# Variants of a minibinder against SmrB

The target is the ribosome rescue factor SmrB from *Aeromonas hydrophila* subsp. *hydrophila*.

Target sequence: MKKTPSPTDEETQLFRDAIKGTRKIKQDTIRADLRPVKQKRELRESREKLGVDHYFSDEYQPHLEADGPTRYVREDVSKFELKKLKRGSYPPEIYLDLHGMNQQQAKQELAALLTLCQKENIHVASVMHGIGKHILKQRIPSWLAQHPNVQAFHQAPREWGGDSAILVLLDIEE

Starting binder: QNLPIPPGVPENPRPEAENILRFVRVNIREYEERQRRAARRREAGDGEDAEEQEARDEETARRMRRVIRALRRLLAGLAQ

Predicted structure:
């Protein structure tokens, strides 16, 4: 009569092990230097949501290749990422169509796109500007190169729009 | 003394709603085109990498569906 079934210590230990399964990920190596940069970036982004022109100046001319397809890679980003964009290894996750917009509208929409991508963890965007020597085709690369979250961009592969679009690789904090 | 470009043109009465609707339409169109291309690849019985290509197509489609849902939420929030 002395058998009172009770939850075994195994079940109690399983609960404790599940709780202890939360472990500290060691993130204090070289990447610890990135935390102050991330905080500074967050403060800058808050201030700059007030003004689109801070990142998208028409007076600033970044170093872009004058000949060939539109392309850019940020100084700290491997040129291998540019090859991935060119080869279609980064399919677009979101599409922004700027065709037919004036430059002020296009700046506003581009800024909104980049903000949304940060918020929704979207790493690859296609920015459609139209065919030919359209003014937006010439301006958009200069604007994108000024934004700190833009790692690289390249004229889209033919299957993703070709000469009418730019694929943009974004730097999203994980 | 050149002043900044004056605020000249009145904004549309709900410019964010119209812009987000344009986003939704474009992204749905591109999603449908991608699904059509993926279906053609599956019907063609593509070469040695067909299973890997199908997995990449589905992962991309899943990401696009997530984006479209997010855009629809933004549009619905503006309709409130």
């Amino acid at each position: 009569m002395k058998k009172t079934p009770s939850p075994t210590d195994e079940e109690t230990q399983l609960f404790r092990d599940a709780i202890k399964g939360t472990r500290k990920i060691k993130q204090d190596t070289i990447r610890a230097d990135l935390r102050p940069v991330k905080q500074k970036r967050e403060l800058r982004e808050s201030r700059e949501k007030l003004g689109v022109d801070h990142y998208f100046s028409d007076e600033y001319q970044p170093h872009l290749e004058a000949d060939g397809p539109t392309r850019y890679v940020r100084e700290d980003v491997s040129k291998f990422e540019l090859k991935k964009l060119k080869r279609g290894s980064y399919p677009p996750e979101i599409y922004l169509d700027l065709h037919g917009m004036n430059q002020q509208q296009a700046k506003q929409e581009l800024a909104a796109l980049l903000t949304l991508c940060q918020k929704e963890n979207i790493h690859v965007a296609s920015v459609m500007h139209g065919i030919g020597k359209h003014i937006l085709k010439q301006r958009i690369p200069s604007w994108l190169a000024q934004h700190p979250n833009v790692q690289a961009f390249h004229q889209a592969p033919r299957e993703w729009g070709g000469d009418s679009a730019i694929l943009v690789l974004l730097d999203i904090e994980e | 003394q050149n002043l900044p470009i004056p605020p000249g043109v009145p904004e549309n009465p709900r410019p964010e709603a119209e812009n987000i609707l344009r986003f939704v339409r474009v992204n749905i169109r591109e999603y449908e085109e991608r699904q059509r291309r993926a279906a053609r690849r599956r019907e063609a019985g593509d070469g040695e990498d067909a299973e890997e290509q199908e997995a990449r197509d589905e992962e991309t489609a899943r990401r696009m569906r997530r984006v479209i849902r997010a855009l629809r939420r933004l549009l619905a929030g503006l309709a409130q």

Every structure and binding outcome here is a prediction from a computed interface, not a measurement.

## Around the target's Asp97, Glu109 and Leu116

The binder is changed by N19R, F23Q and L71Y. Predicted binding improves, and this mutant becomes the parent, the design on which further mutations are made and judged. On the binder's first helix, Arg19 replaces a hydrogen bond to the target's Glu109 with a salt bridge. Nearby, Gln23 gives up phenylalanine's contact with target Leu113, but still rests on Leu96 and adds a hydrogen bond to the Asp97 backbone. On the second helix, Tyr71 lies against target Ile94 and Leu116, where leucine only grazed Leu116. Each change is plausibly useful, but their effects are mixed here.

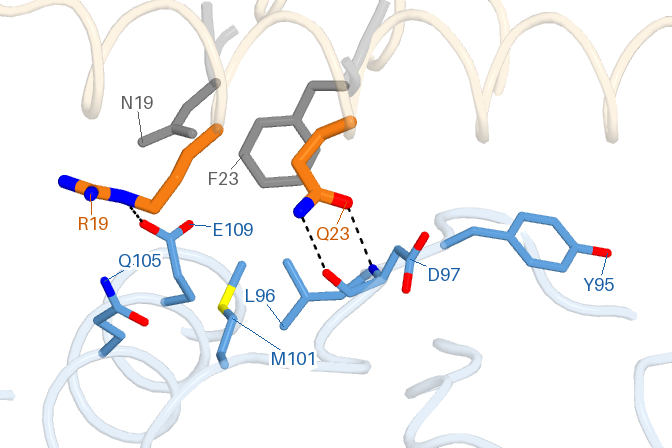
F23Q and N19R, with old side chains in gray, new ones in orange, and target Tyr95, Leu96, Asp97, Met101, Gln105 and Glu109 in blue. The close-ups each come from a single predicted structure, whose polar contacts are dashed; the discussion ignores those that don't recur across predictions.

Let's talk about R22Q and L74R. Together they help predicted binding, and both enter the parent. Binder Gln22 loses arginine's salt bridge to target Asp97 and its contact with Met101, but keeps the hydrogen bonds to the Asp97 and His99 backbone and adds one to the His99 side chain. On the second helix, Arg74 pairs with target Glu109, whereas leucine had no lasting partner. That acid now meets an arginine from each helix, which may contribute to the gain.

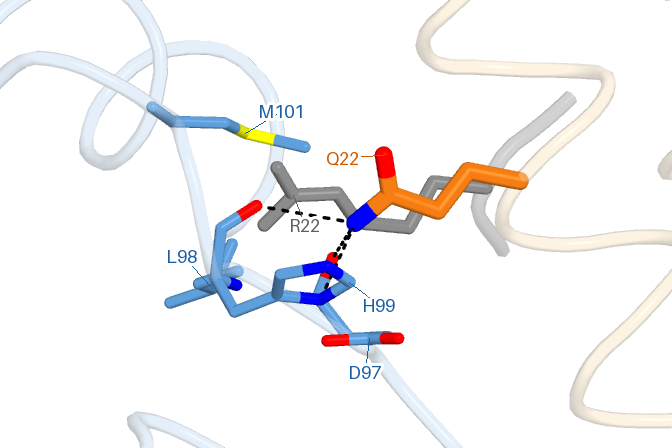
R22Q beside target Asp97, Leu98, His99 and Met101.

Predicted affinity following E16I, R74L and A76M turns out far lower, so the parent stays. In the parent, Glu16 has no regular target contact and Ala76 only brushes target Leu14. Removing the bridge from binder Arg74 to target Glu109 is the obvious suspect, but the mutant cannot be placed reliably, and the other mutations may share the blame.

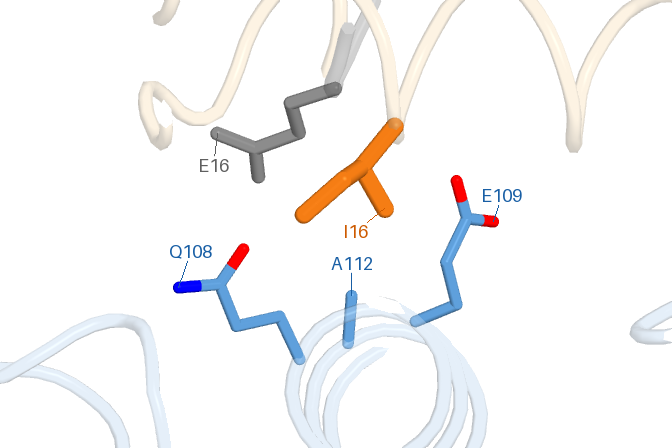
E16I with target Gln108, Glu109 and Ala112.

The binder is changed by Y71V alone. Modelled binding suffers, and tyrosine is retained. Its ring reaches both Ile94 and Leu116 of the target, while the short valine hardly reaches Leu116. The binder also shifts, and its Gln22 and Gln23 lose their packing against target Asp97. A large side chain here seems to fill the hydrophobic patch and help seat the other helix.

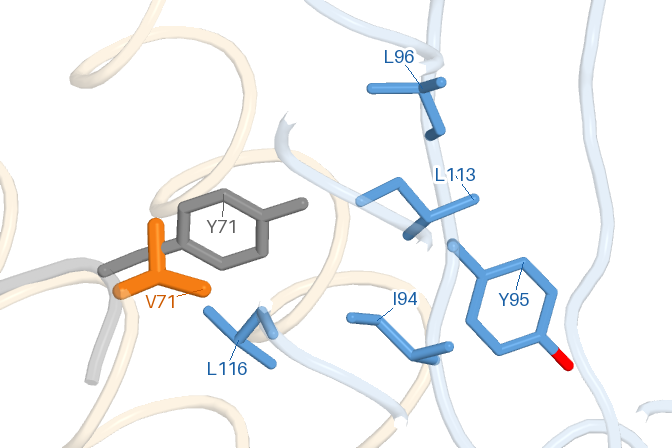
Y71V with target Ile94, Tyr95, Leu96, Leu113 and Leu116.

## The binder's loop and periphery

Let's talk about P13L. It leaves predicted binding about the same and is not kept. Neither proline nor leucine at this loop position holds on to the target. Contacts appear elsewhere as the binder moves, including its Leu3 against target Arg16, without a net benefit.

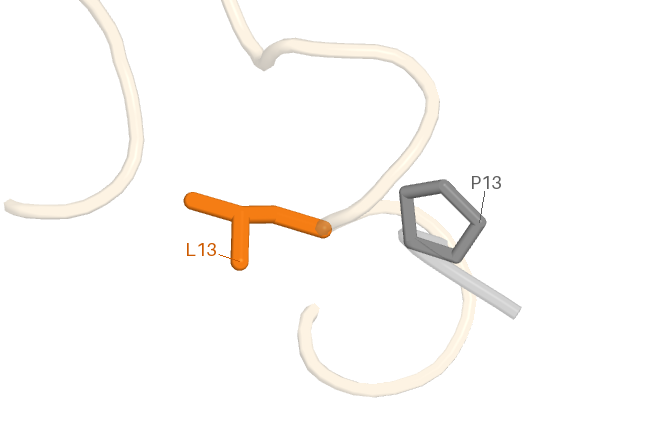
P13L, with no target residue near enough to draw.

Computed affinity following E59T turns out essentially unchanged, and the parent keeps Glu59. This second-helix position has no consistent target partner with either side chain. Binder Tyr71 slips off target Leu116 at no evident cost, so that contact alone probably does not explain the value of tyrosine.

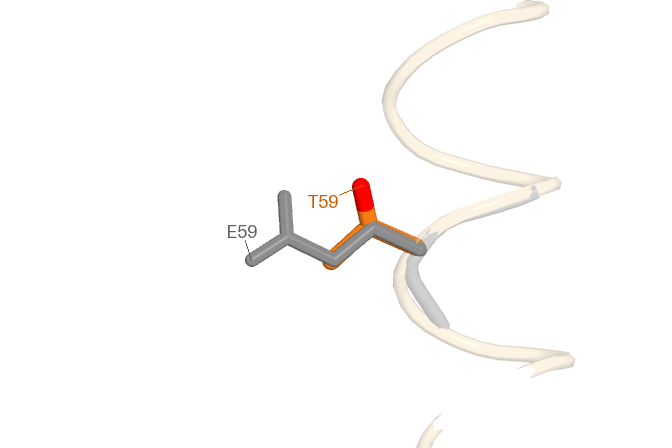
E59T, with no target residue within drawing range.

The binder is changed by R14Q. No net effect on binding is predicted, and the mutation is dropped. Arginine in this loop has no stable target contact, and glutamine merely skims target His99, Gly100 and Gln105, apparently too lightly to matter.

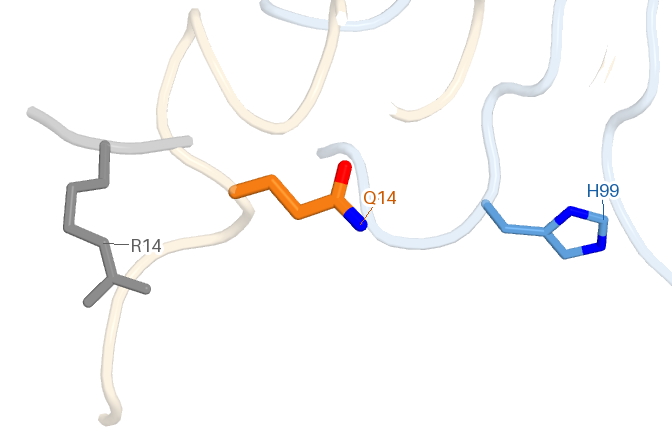
R14Q near target His99.

## The first helix and the target's Tyr95 strand

Let's talk about R19Q, R29Y and A79H. They badly hurt predicted binding and are discarded. The parent's Arg19 lies along target Met101 and Gln105, hydrogen-bonds to Gln108 and pairs with Glu109, whereas its Arg29 and Ala79 make only glancing contacts. Neutral glutamine cannot keep the salt bridge, a likely cost, though three mutations and no trustworthy structure leave the cause open.

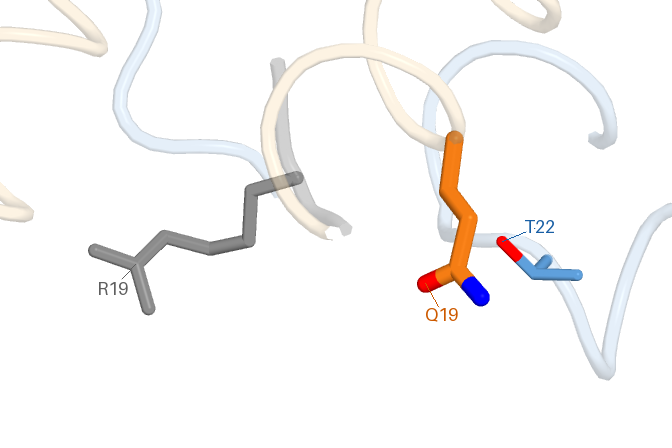
R19Q with target Thr22.

Expected affinity following E18Q, V26Q and L78M turns out far lower, and none is kept. In the parent, Val26 nestles against target Tyr95, Asp97 and Met128, while binder Glu18 rests on target Phe15 and binder Leu78 grazes target Ala18. A longer, polar glutamine may fit poorly in valine's place, but there is no reliable model of the mutant complex to confirm it.

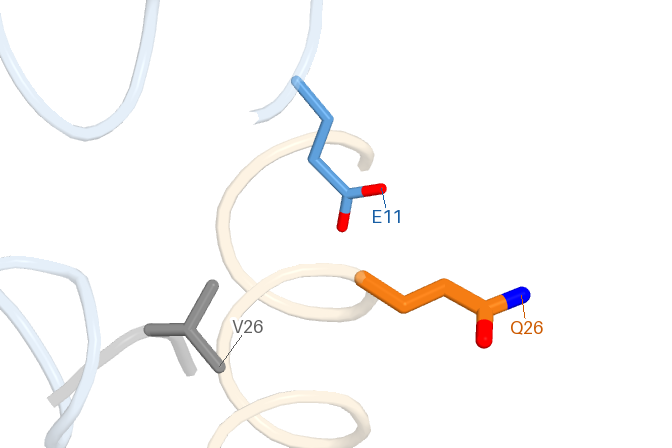
V26Q with target Glu11.

The binder is changed by Q22M, R37I and R72Y. Predicted binding holds level, so the parent stands. Binder Met22 gives up glutamine's hydrogen bonds and lies against target Asp97 and Met101. Binder Ile37 loses faint contacts with target Glu159 and Trp160, while position 72, previously unengaged, now sets a tyrosine against target Phe15 and Ala18. Added packing may offset the lost hydrogen bonds.

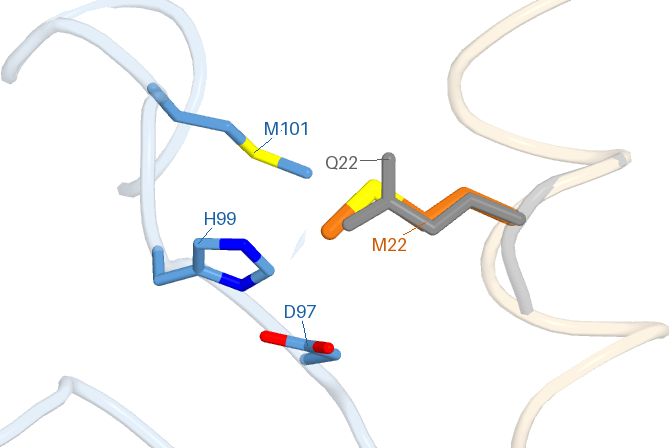
Q22M beside target Asp97, His99 and Met101.

Let's talk about R34F. It helps predicted binding slightly and joins the parent. Arg34, on the binder's first helix, hydrogen-bonds to target Tyr95 and the Pro92 backbone, whereas phenylalanine only brushes target Pro91. The binder shifts, but the contacts do not explain the small gain.

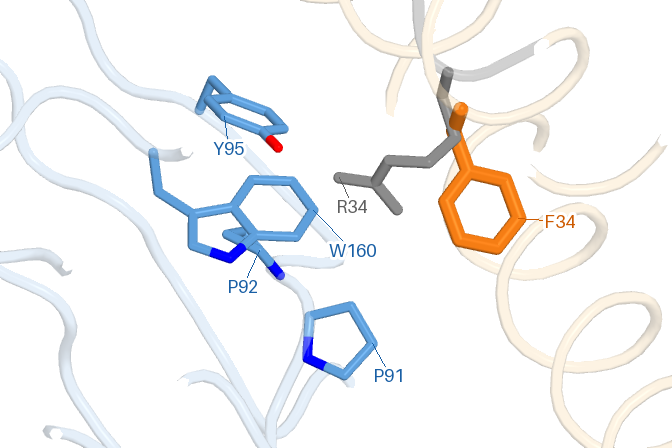
R34F with target Pro91, Pro92, Tyr95 and Trp160.

Modelled affinity following N27Y turns out far lower, and the parent keeps Asn27. This asparagine sits against target Tyr95 and hydrogen-bonds to its backbone. A small amide suits the exposed backbone of a strand, and a bulky ring probably cannot fit or bond in the same way. This remains an inference, since the mutant has no dependable bound arrangement.

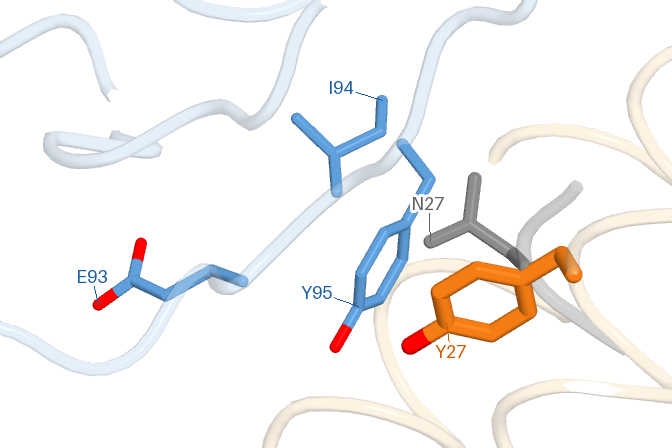
N27Y with target Glu93, Ile94 and Tyr95.

The binder is changed by Q22H. The predicted effect on binding is negligible, and glutamine stays. Histidine still touches and hydrogen-bonds to target Asp97, but loses the bonds to the Asp97 and His99 backbone. As the methionine mutant also suggests, those backbone bonds appear dispensable while position 22 remains against Asp97.

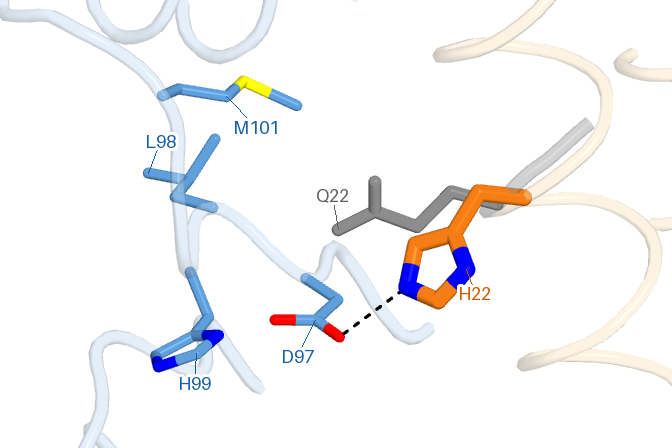
Q22H beside target Asp97, Leu98, His99 and Met101.

## Both helices around the target's Ile94

Let's talk about P13Q, Q23M and V67I. They hurt predicted binding and are not carried forward. Binder position 13 remains out of contact. Binder Met23 still lies on target Leu96 and Asp97 but cannot make glutamine's hydrogen bond to the Asp97 backbone. On the second helix, Ile67 adds target Leu116 and Glu120 to valine's partners, Ile94 and Ile122. Meanwhile, binder Arg19 loses its packing along target Met101, Gln105 and Glu109. The missing hydrogen bond and this loosening are plausible causes.

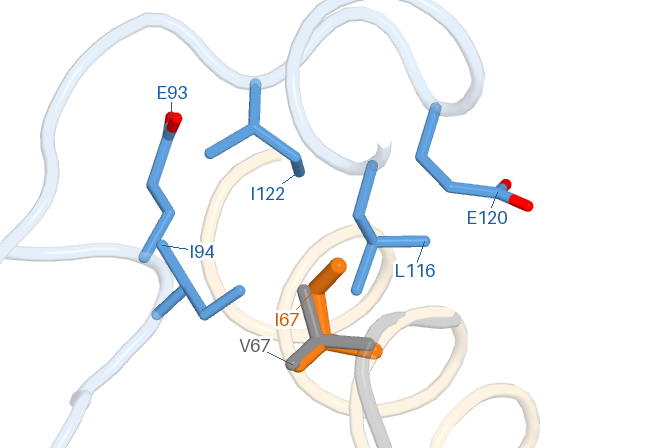
V67I with target Glu93, Ile94, Leu116, Glu120 and Ile122.

Predicted affinity following P13M and N27F turns out far lower, leaving the parent in place. The mutant cannot be positioned with confidence. Binder Pro13 has no regular target contact and tolerated leucine earlier, so suspicion falls on Phe27, whose side chain cannot hydrogen-bond to the target's Tyr95 backbone.

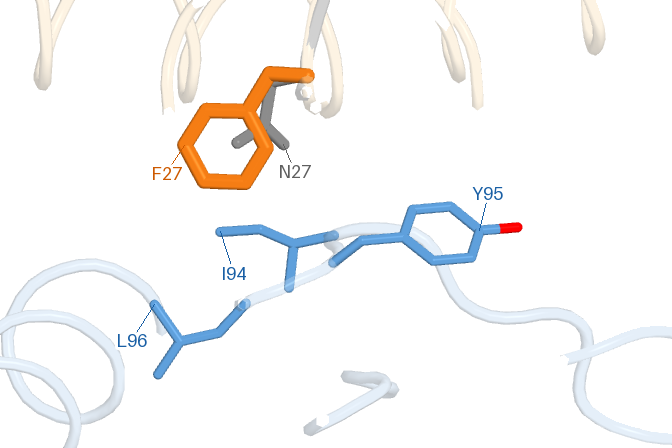
N27F with target Ile94, Tyr95 and Leu96.

The binder is changed by V67I alone. There is no net effect on computed binding, and valine stays. Isoleucine again reaches target Leu116 and Glu120, but binder Tyr71 loses its packing on Leu116, so contacts seem to be traded. This points toward Q23M, or the combination, as the trouble in the earlier triple mutant.

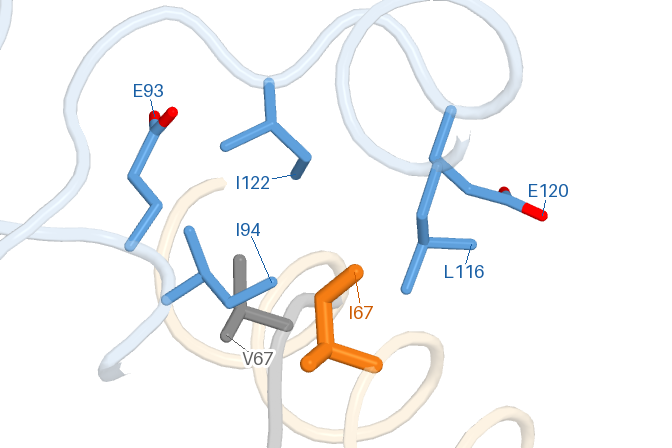
V67I among target Glu93, Ile94, Leu116, Glu120 and Ile122.

Let's talk about R37Y and A79L. They make little difference to predicted binding and are left out. Binder Tyr37, like the arginine it replaces, only skims target Trp160, while binder Leu79 finds target Ser6 where alanine had no steady partner. The binder's N-terminal segment gains contacts with target Tyr55, perhaps balancing those lost by binder Arg19 and Gln22.

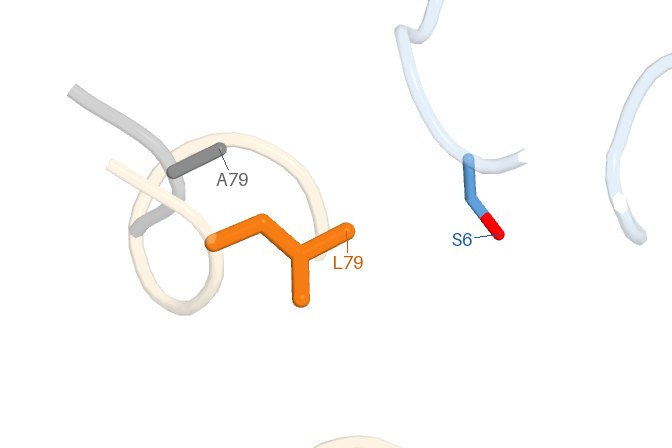
A79L near target Ser6.

Expected affinity following N27F and R72M turns out far lower, and the parent is retained. No convincing bound structure emerges. The parent's Arg72 has no lasting target contact, so the likelier cause is again a ring replacing the amide that bonds to the target's Tyr95 backbone.

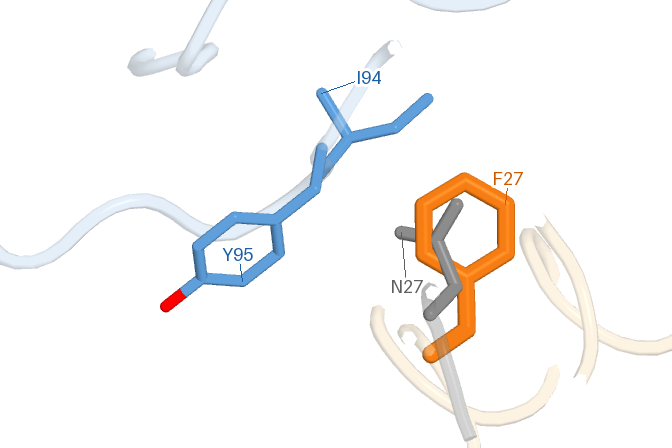
N27F with target Ile94 and Tyr95.

## The interface as a whole

The best design overall carries N19R, R22Q, F23Q, R34F, L71Y and L74R. It is predicted to bind far better than the start, with a confidently modelled interface.

Final binder: QNLPIPPGVPENPRPEAERILQQVRVNIREYEEFQRRAARRREAGDGEDAEEQEARDEETARRMRRVIRAYRRRLAGLAQ

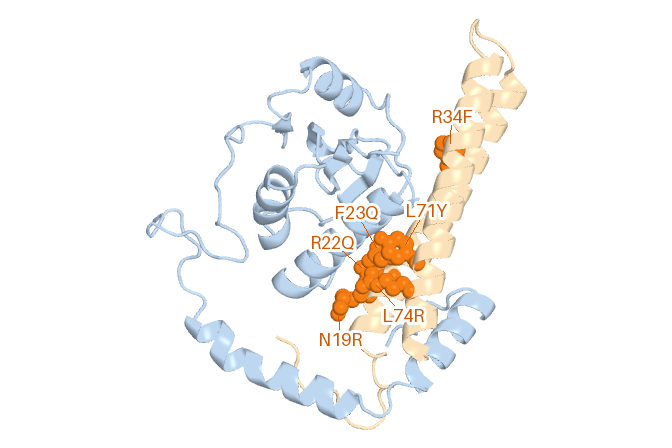
The final complex, with the target in pale blue, the binder in pale orange and side chains that differ from the start as orange spheres.

The predictions favor a first helix that offers amides to the target's backbone from Tyr95 to His99, using binder Asn27, Gln23 and Gln22, with a compact Val26 packed alongside. Position 27 looks least forgiving, since every mutant with an aromatic ring there fares far worse. Position 22 is more tolerant, accepting histidine and, in combination, methionine.

They also favor positive charge facing the target's acids: binder Arg19 and Arg74 at Glu109, Arg63 at Glu93, and Arg66 and Arg73 at Glu120. The target's hydrophobic Ile94, Leu116 and Ile122 suit a large ring at binder position 71 and either valine or isoleucine at 67.

The predictions argue against aromatic bulk at binder position 27 and against shrinking Tyr71 to valine. Less directly, because those mutations came in groups, they discourage removing Arg19 or Arg74, putting glutamine at 26, or giving up the amide at 23. Extra contacts at the periphery bring little predicted benefit.